Client: The target is the ATP synthase F1 complex delta/epsilon subunit N-terminal domain-containing protein from a Bacteroidales bacterium: MKLEVLSEKGVLVSKEVSSVILPGLEGSFGILPDHTPFLSMLTKGHLTYFAPDETSMDIEGGFVEVRNDRVCVCLTV

The starting design is an 85-residue minibinder: PLRIEEIEVDGLRYELKFEAEDEDDVEDIEKEAKKLLKKRSDPVKKMLRKHAKNPDDKLDLGGFKITLKNGKEVTVTVSVKSELN

Predicted complex (target, then binder):
């Protein structure tokens, strides 16, 4: 599963990952490989990914698009 | 009709939500979901260990497409309950 994290400064993360935790409107949620197409807003919180070791980053918000075994996070300014 | 089922895989409890009218389809969906989640037990446990700082936390894992033996495709929405609760 490919994770890309984008900002106005460019690509912050581009990695093959085993799972992702994202801060959603109703709390944190997880993305595993072969997730169905999905689009959601993200809140201020922690973005965590596992490749397979965990890495976390703080985000101010944005949105996520999941499809075709790819996770694209677009951060807001 | 909407079905809500609970299954257990590798010591993790999952809640499955899906549409099915035929009980044979429900049985197939549960079998395929167990196979799918069995392959993902380590990533799920890592996510829960990171996420489960609070009692009774549940982690939404979203939707997964399952193809049944009869060729039907069904989307199953999955949540996992923290064992730390």

Where do they meet?

Consultant: The binder's first helix lies against target strands and nearby loops. Its Met47 reaches a largely hydrophobic patch around target Ile21, Leu32 and Phe50, while its Arg40 and Lys50 form salt bridges with target Asp34 and Glu54, respectively. The binder's third strand, from Leu59 to Phe64, follows target Phe29 through Thr36, making hydrogen bonds through its backbone. All structures and outcomes here come from computed models of the complex, not from measurements.

Client: What happens with binder Pro43 to Arg, in the helix?

Consultant: The variant ranks lower than the start. Proline only grazes target Ser18, Ser19 and Leu32. Arginine rests against target Ser18, Leu32 and Pro33, but binder Val44 loses its contact with target Leu32, so the longer side chain may disturb its neighbor's fit.

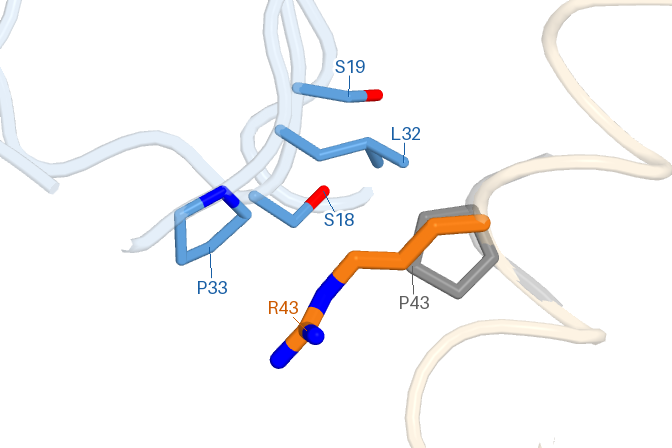
Binder Pro43 to Arg near target Ser18, Leu32 and Pro33, with the old side chain gray, the new one orange and target residues blue. Each close-up shows one of several predicted models, with close polar atoms joined by dashes; some don't hold up in repeat predictions, and the text doesn't count them.

Client: And Leu59 to Thr, in the binder's strand?

Consultant: Predicted binding is far weaker. Leucine lies against target Phe29, whereas the threonine variant has no reliable placement on the target. A shorter, more polar side chain probably covers that aromatic ring poorly.

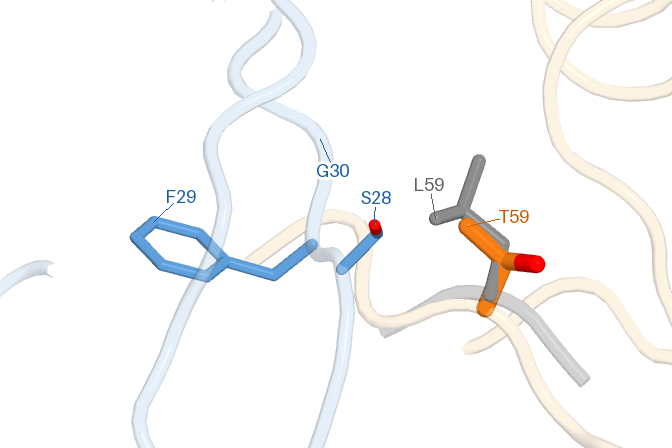
Leu59 to Thr, overlaid on the earlier pose, beside target Ser28, Phe29 and Gly30.

Client: What about Pro43 to Tyr with Lys50 to Val, both in the helix?

Consultant: The pair ranks lower. Tyrosine makes fuller contact than proline, meeting target Ser18, Leu32 and Pro33. Valine keeps lysine's neighbors, target Ile21, Thr48 and Glu54, and adds Phe50, but cannot form the salt bridge. Either the lost charge or the added bulk could be responsible.

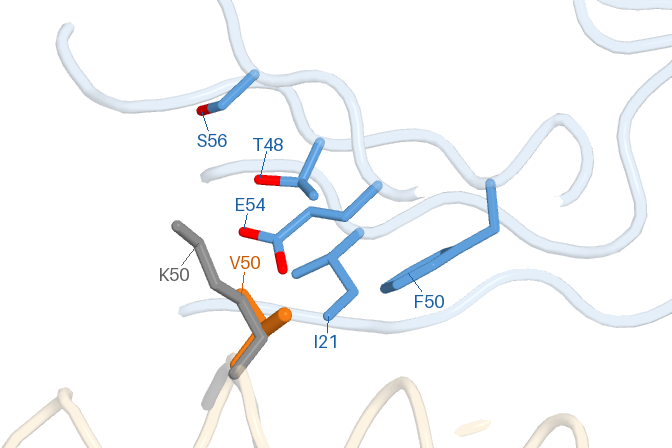
Lys50 to Val among target Ile21, Thr48, Phe50 and Glu54.

Client: How does Phe64 to Leu fare, in the strand?

Consultant: It is predicted to bind much more weakly. Phenylalanine nestles against the target loop at Leu32, Asp34 and His35, and with leucine no dependable complex emerges. Hydrophobicity alone seems insufficient there, perhaps because the loop suits a broad, flat ring.

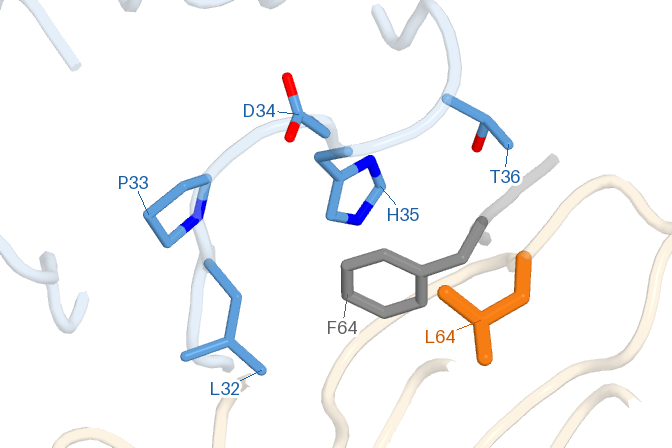
Phe64 to Leu at the target loop from Leu32 to Thr36.

Client: Suppose helix Lys46 to His comes with strand Leu61 to Arg?

Consultant: That variant ranks far lower. Originally, lysine touches target Phe50 and hydrogen-bonds to the backbone of target Pro52, while leucine covers target Gly30 and bonds through its own backbone to target His35. The new arrangement is uncertain, and this pair alone cannot show which edit matters.

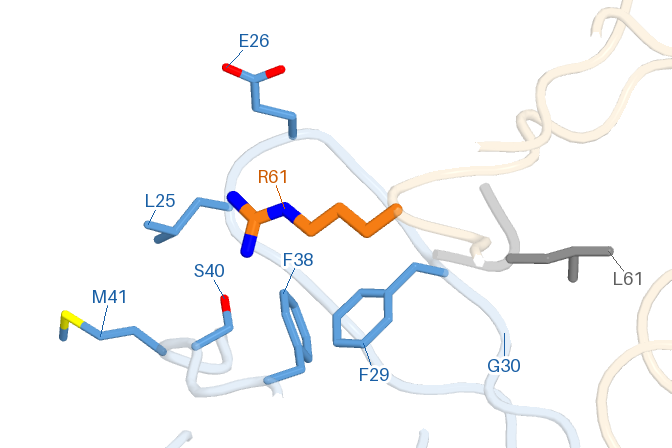
Leu61 to Arg, overlaid on the earlier pose, near target Phe29, Gly30 and Phe38.

Client: And Met47 to Val in the helix, with Gly63 to His in the strand?

Consultant: Together they are predicted to be very harmful. Methionine spans target Ser19, Ile21, Leu32 and Phe50, and glycine's backbone bonds to target His35 and Thr36. The variant cannot be placed with confidence. Valine may lack reach, or histidine may crowd the strand.

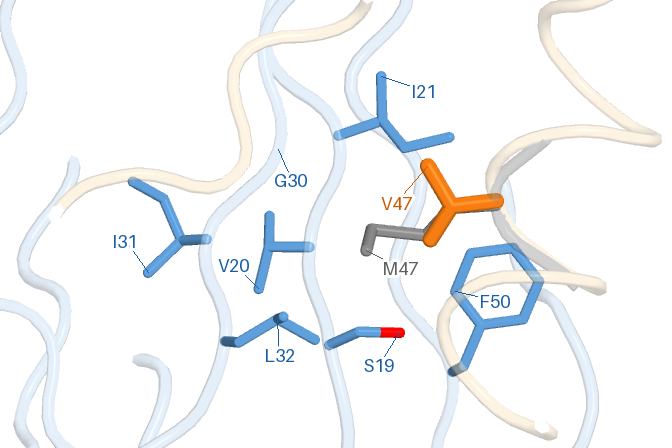
Met47 to Val, overlaid on the earlier pose, facing target Ser19, Ile21, Leu32 and Phe50.

Client: What does Arg40 to His do, in the helix?

Consultant: It ranks higher and becomes the current lead. Arginine touches target Leu32, bonds to the backbone of Pro33 and pairs with the charge of Asp34. Histidine lies against both Leu32 and Pro33 and hydrogen-bonds to Asp34. Binder Lys39 now supplies the salt bridge to target Asp34, and binder Pro43 settles against target Ser18. The compact ring may let the helix sit more snugly.

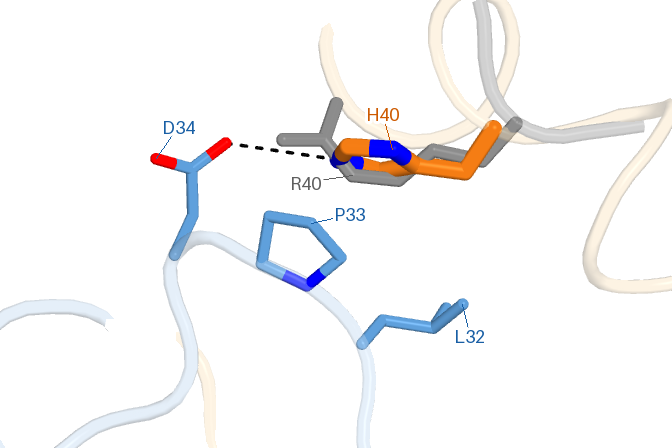
Arg40 to His beside target Leu32, Pro33 and Asp34.

Client: With His40 carried forward, what about binder Phe64 to Val?

Consultant: Predicted binding is much weaker than for the current lead. No trustworthy pose shows what replaces the ring's contacts with target Leu32, Asp34 and His35. As with leucine, a smaller aliphatic group apparently cannot fill that space.

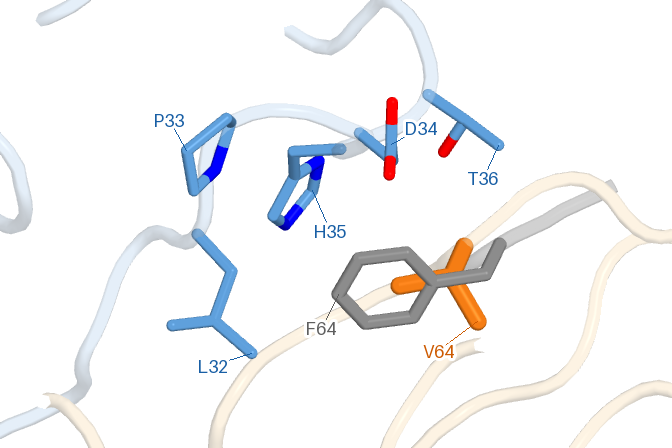
Phe64 to Val near target Leu32, Asp34 and His35.

Client: And binder Met47 to Ser?

Consultant: It ranks lower. Serine hydrogen-bonds to target Ser19 and still touches Ile21, but gives up target Leu32 and Phe50. Elsewhere, binder His51 meets target Ser28 and binder Leu61 meets target Leu32. These gains seem not to repay the loss of methionine's long hydrophobic reach.

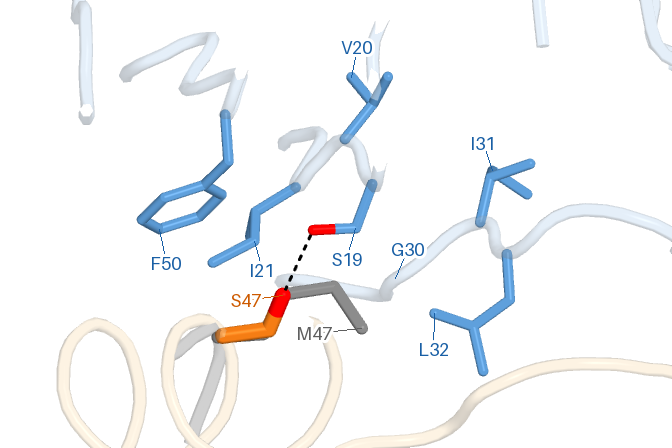
Met47 to Ser facing target Ser19, Ile21, Leu32 and Phe50.

Client: What if the helix takes Pro43 to Ala and Met47 to Tyr?

Consultant: The variant is predicted to bind far more weakly. In the current lead, proline touches target Ser18 and methionine fills the hydrophobic patch; after the edits, the binder's position is unresolved. Tyrosine may be too bulky, though this pair does not separate its effect from alanine's.

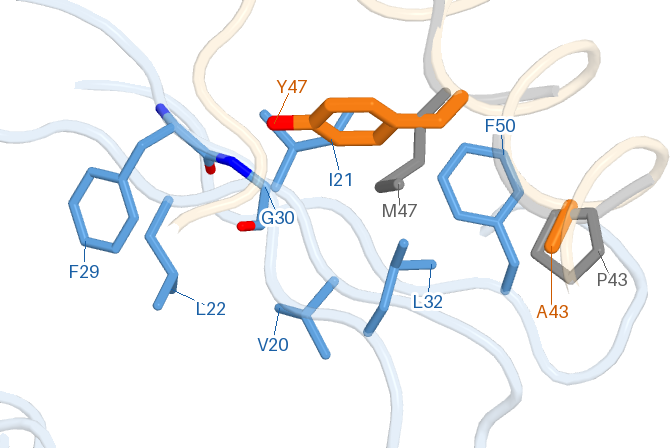
Met47 to Tyr and Pro43 to Ala, overlaid on the earlier pose, near target Ile21, Leu32 and Phe50.

Client: How about binder Pro43 to Glu with Gly63 to Leu?

Consultant: That ranks far lower. Glutamate goes beyond proline's contact with target Ser18, hydrogen-bonding to Ser18 and Ser19 and touching Leu32. Leucine keeps glycine's backbone bonds to target His35 and Thr36 and also leans on Thr36. Binder Lys50 gains a hydrogen bond to target Ser56, and binder Asp60 meets target Phe29. These added contacts do not explain the drop.

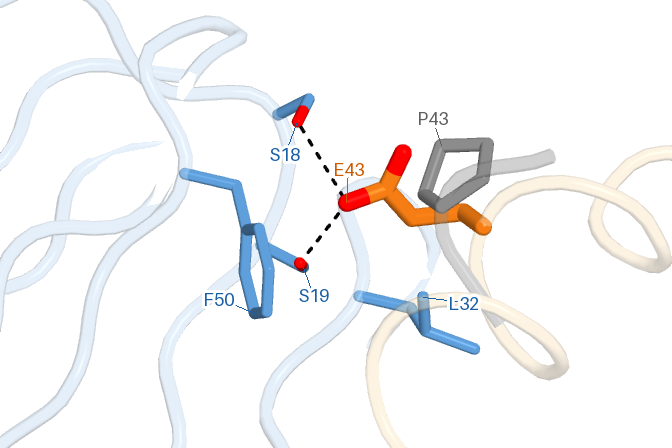
Pro43 to Glu beside target Ser18, Ser19 and Leu32.

Client: What comes of binder His40 to Leu?

Consultant: The edit is predicted to be very harmful. Histidine combines contact with target Leu32 and Pro33 with a hydrogen bond to Asp34, while leucine yields no convincing complex. Since arginine is also accommodated, this spot beside an acidic residue probably prefers a polar side chain.

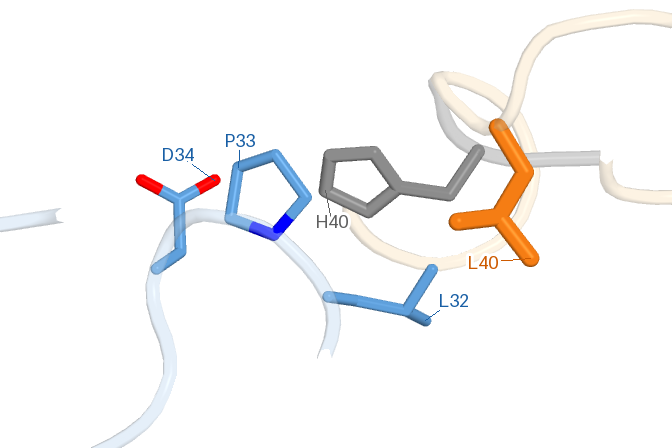
His40 to Leu, overlaid on the earlier pose, by target Leu32, Pro33 and Asp34.

Client: And binder Phe64 to Tyr?

Consultant: Predicted binding is stronger, making this the current lead. The ring keeps its contacts with target Leu32, Asp34 and His35, and tyrosine adds a hydrogen bond to the backbone of Leu32. Meanwhile, binder Lys39 and His40 lose their salt bridge and hydrogen bond to target Asp34, and binder Lys50 loses a contact with target Phe50. A ring anchored by its hydroxyl plausibly outweighs those losses.

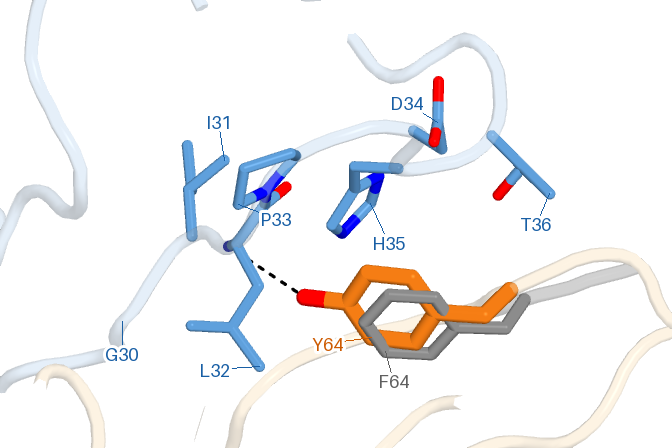
Phe64 to Tyr along the target stretch from Gly30 to Thr36.

Client: Keeping His40 and Tyr64, what about Lys46 to Gln with His51 to Asp, in the helix?

Consultant: The pair is predicted to be harmless, ranking about the same, and is not carried forward. Glutamine reproduces lysine's contact with target Phe50 and its bond to the backbone of Pro52. Aspartate hydrogen-bonds to target Ser28, where histidine only brushes Ile21 and Ser28, without evident net benefit.

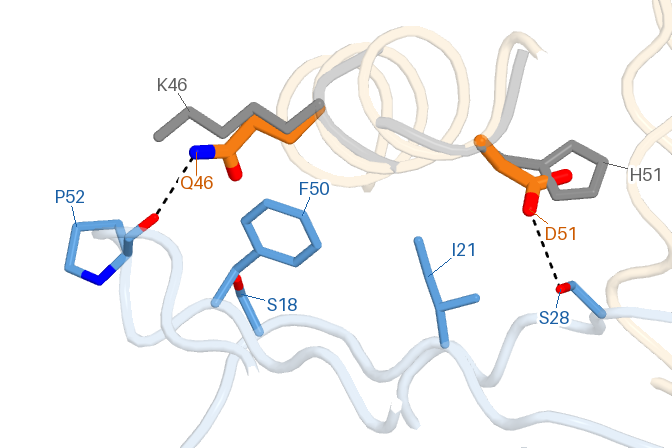
Lys46 to Gln and His51 to Asp near target Ile21, Ser28, Phe50 and Pro52.

Client: What about Leu59 to Ile with Gly62 to Ala, both in the strand?

Consultant: They rank far lower. Leucine sits against target Phe29 and glycine skims target Gly30 and His35, but the variant finds no well-defined placement. Isoleucine's different branching or alanine's extra methyl could upset a close fit between the chains; neither is isolated.

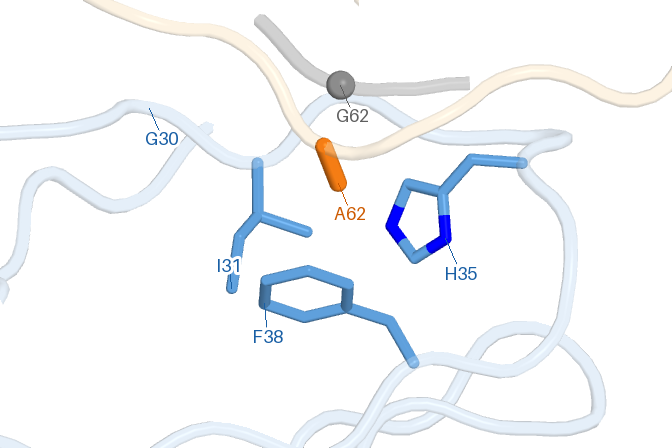
Gly62 to Ala near target Gly30, Ile31, His35 and Phe38.

Client: And Pro1 to Ser, in the binder's first strand, with Lys46 to Gln?

Consultant: This variant is predicted to bind more tightly, and both edits enter the current lead. Neither proline nor serine makes steady contact with the target, and glutamine meets target Phe50 and Pro52 just as lysine does. The contacts leave the gain unexplained, and neither edit can take sole credit.

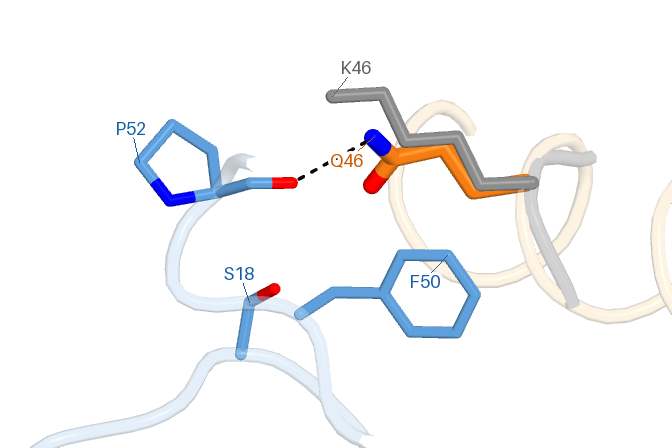
Lys46 to Gln beside target Ser18, Phe50 and Pro52.

Client: From there, how does binder Lys50 to Phe do?

Consultant: It ranks lower. Phenylalanine still touches target Thr48, Phe50 and Glu54, but loses Ile21 and the salt bridge to Glu54. Consistent with the earlier valine variant, this position seems to favor a flexible chain with a positive tip.

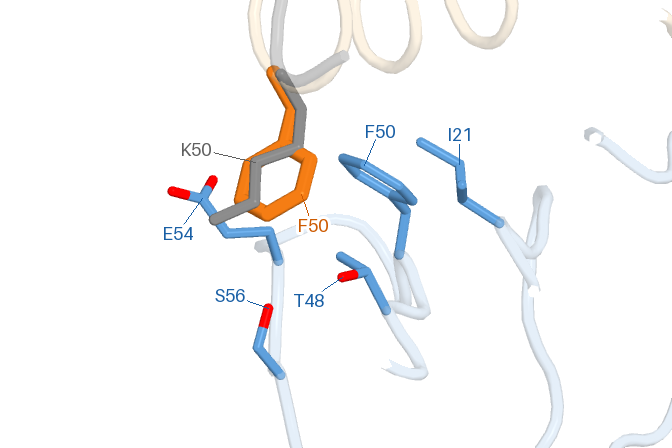
Lys50 to Phe among target Ile21, Thr48, Phe50 and Glu54.

Client: What does binder Met47 to Tyr do alone?

Consultant: Predicted binding is far weaker. Methionine's fit across target Ser19, Ile21, Leu32 and Phe50 gives way to an uncertain pose, even with binder Pro43 retained. The patch likely suits a flexible hydrophobic chain better than this rigid ring.

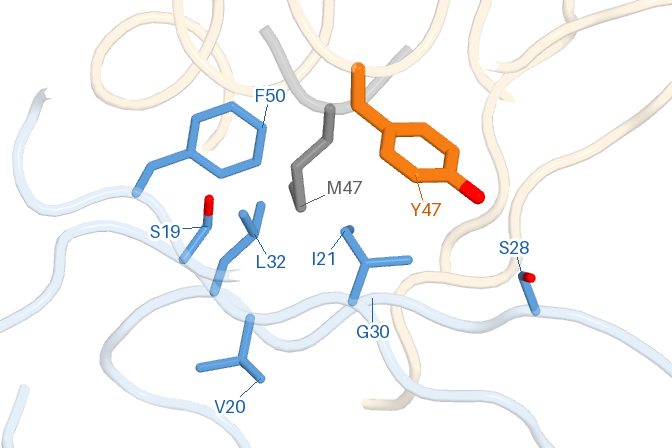
Met47 to Tyr facing target Ser19, Ile21, Leu32 and Phe50.

Client: And binder Leu61 to Arg alone?

Consultant: It ranks far lower. Leucine covers target Gly30 and bonds through its backbone to target His35; arginine leaves no credible docking, perhaps because a long, charged group is hard to bury there. This edit could account for the earlier drop when paired with Lys46 to His, although that does not clear the histidine.

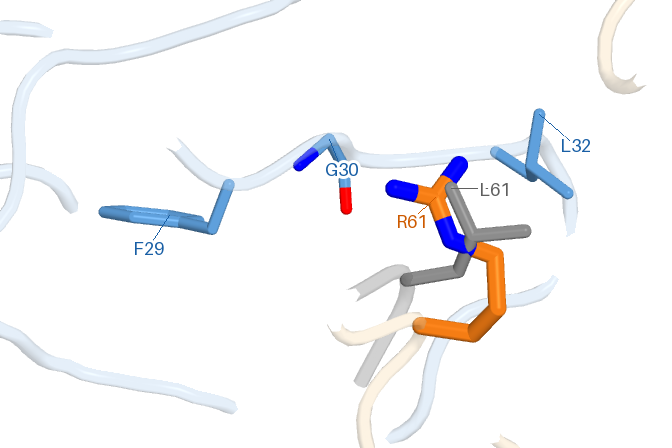
Leu61 to Arg near target Phe29, Gly30 and Leu32.

Client: Which design ranks highest overall?

Consultant: The one carrying Pro1 to Ser, Arg40 to His, Lys46 to Gln and Phe64 to Tyr. It ranks far higher than the start, and its interface is confidently predicted. Its sequence is: SLRIEEIEVDGLRYELKFEAEDEDDVEDIEKEAKKLLKKHSDPVKQMLRKHAKNPDDKLDLGGYKITLKNGKEVTVTVSVKSELN

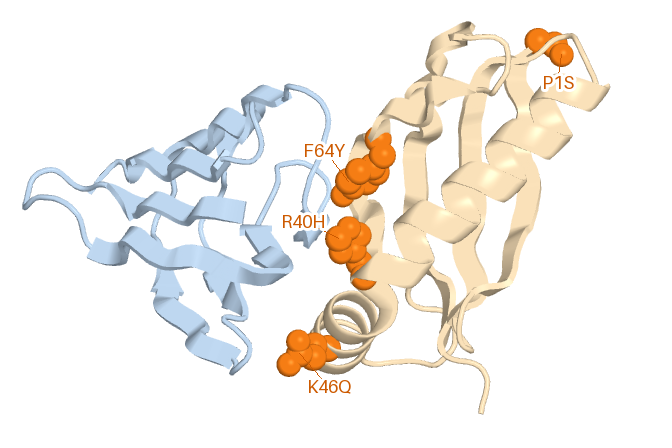
The whole final complex, with the target pale blue, the binder pale orange and side chains that differ from the start as orange spheres.

Client: So what does this target want from a binder?

Consultant: The predictions favor a closely fitted strand beside a helix that covers the hydrophobic patch. In the strand, the backbones of binder Asp60, Leu61 and Gly63 bond to target Gly30, His35 and Thr36. Leucines suit binder positions 59 and 61, over target Phe29 and Gly30. Binder position 64 favors an aromatic ring, preferably tyrosine, which also bonds to the backbone of target Leu32.

In the helix, they favor flexible, hydrophobic Met47 against target Ile21, Leu32 and Phe50, positive Lys50 opposite target Glu54, and polar His40 beside target Leu32 and Pro33. At binder position 46, glutamine and lysine both reach the backbone of target Pro52.

On the binder, the predictions argue against leucine or valine at 64, serine or tyrosine at 47, threonine at 59, arginine at 43 or 61, leucine at 40 and phenylalanine at 50. Keeping binder Pro43, Gly62 and Gly63 also looks prudent, though the evidence for the glycines comes only from paired edits.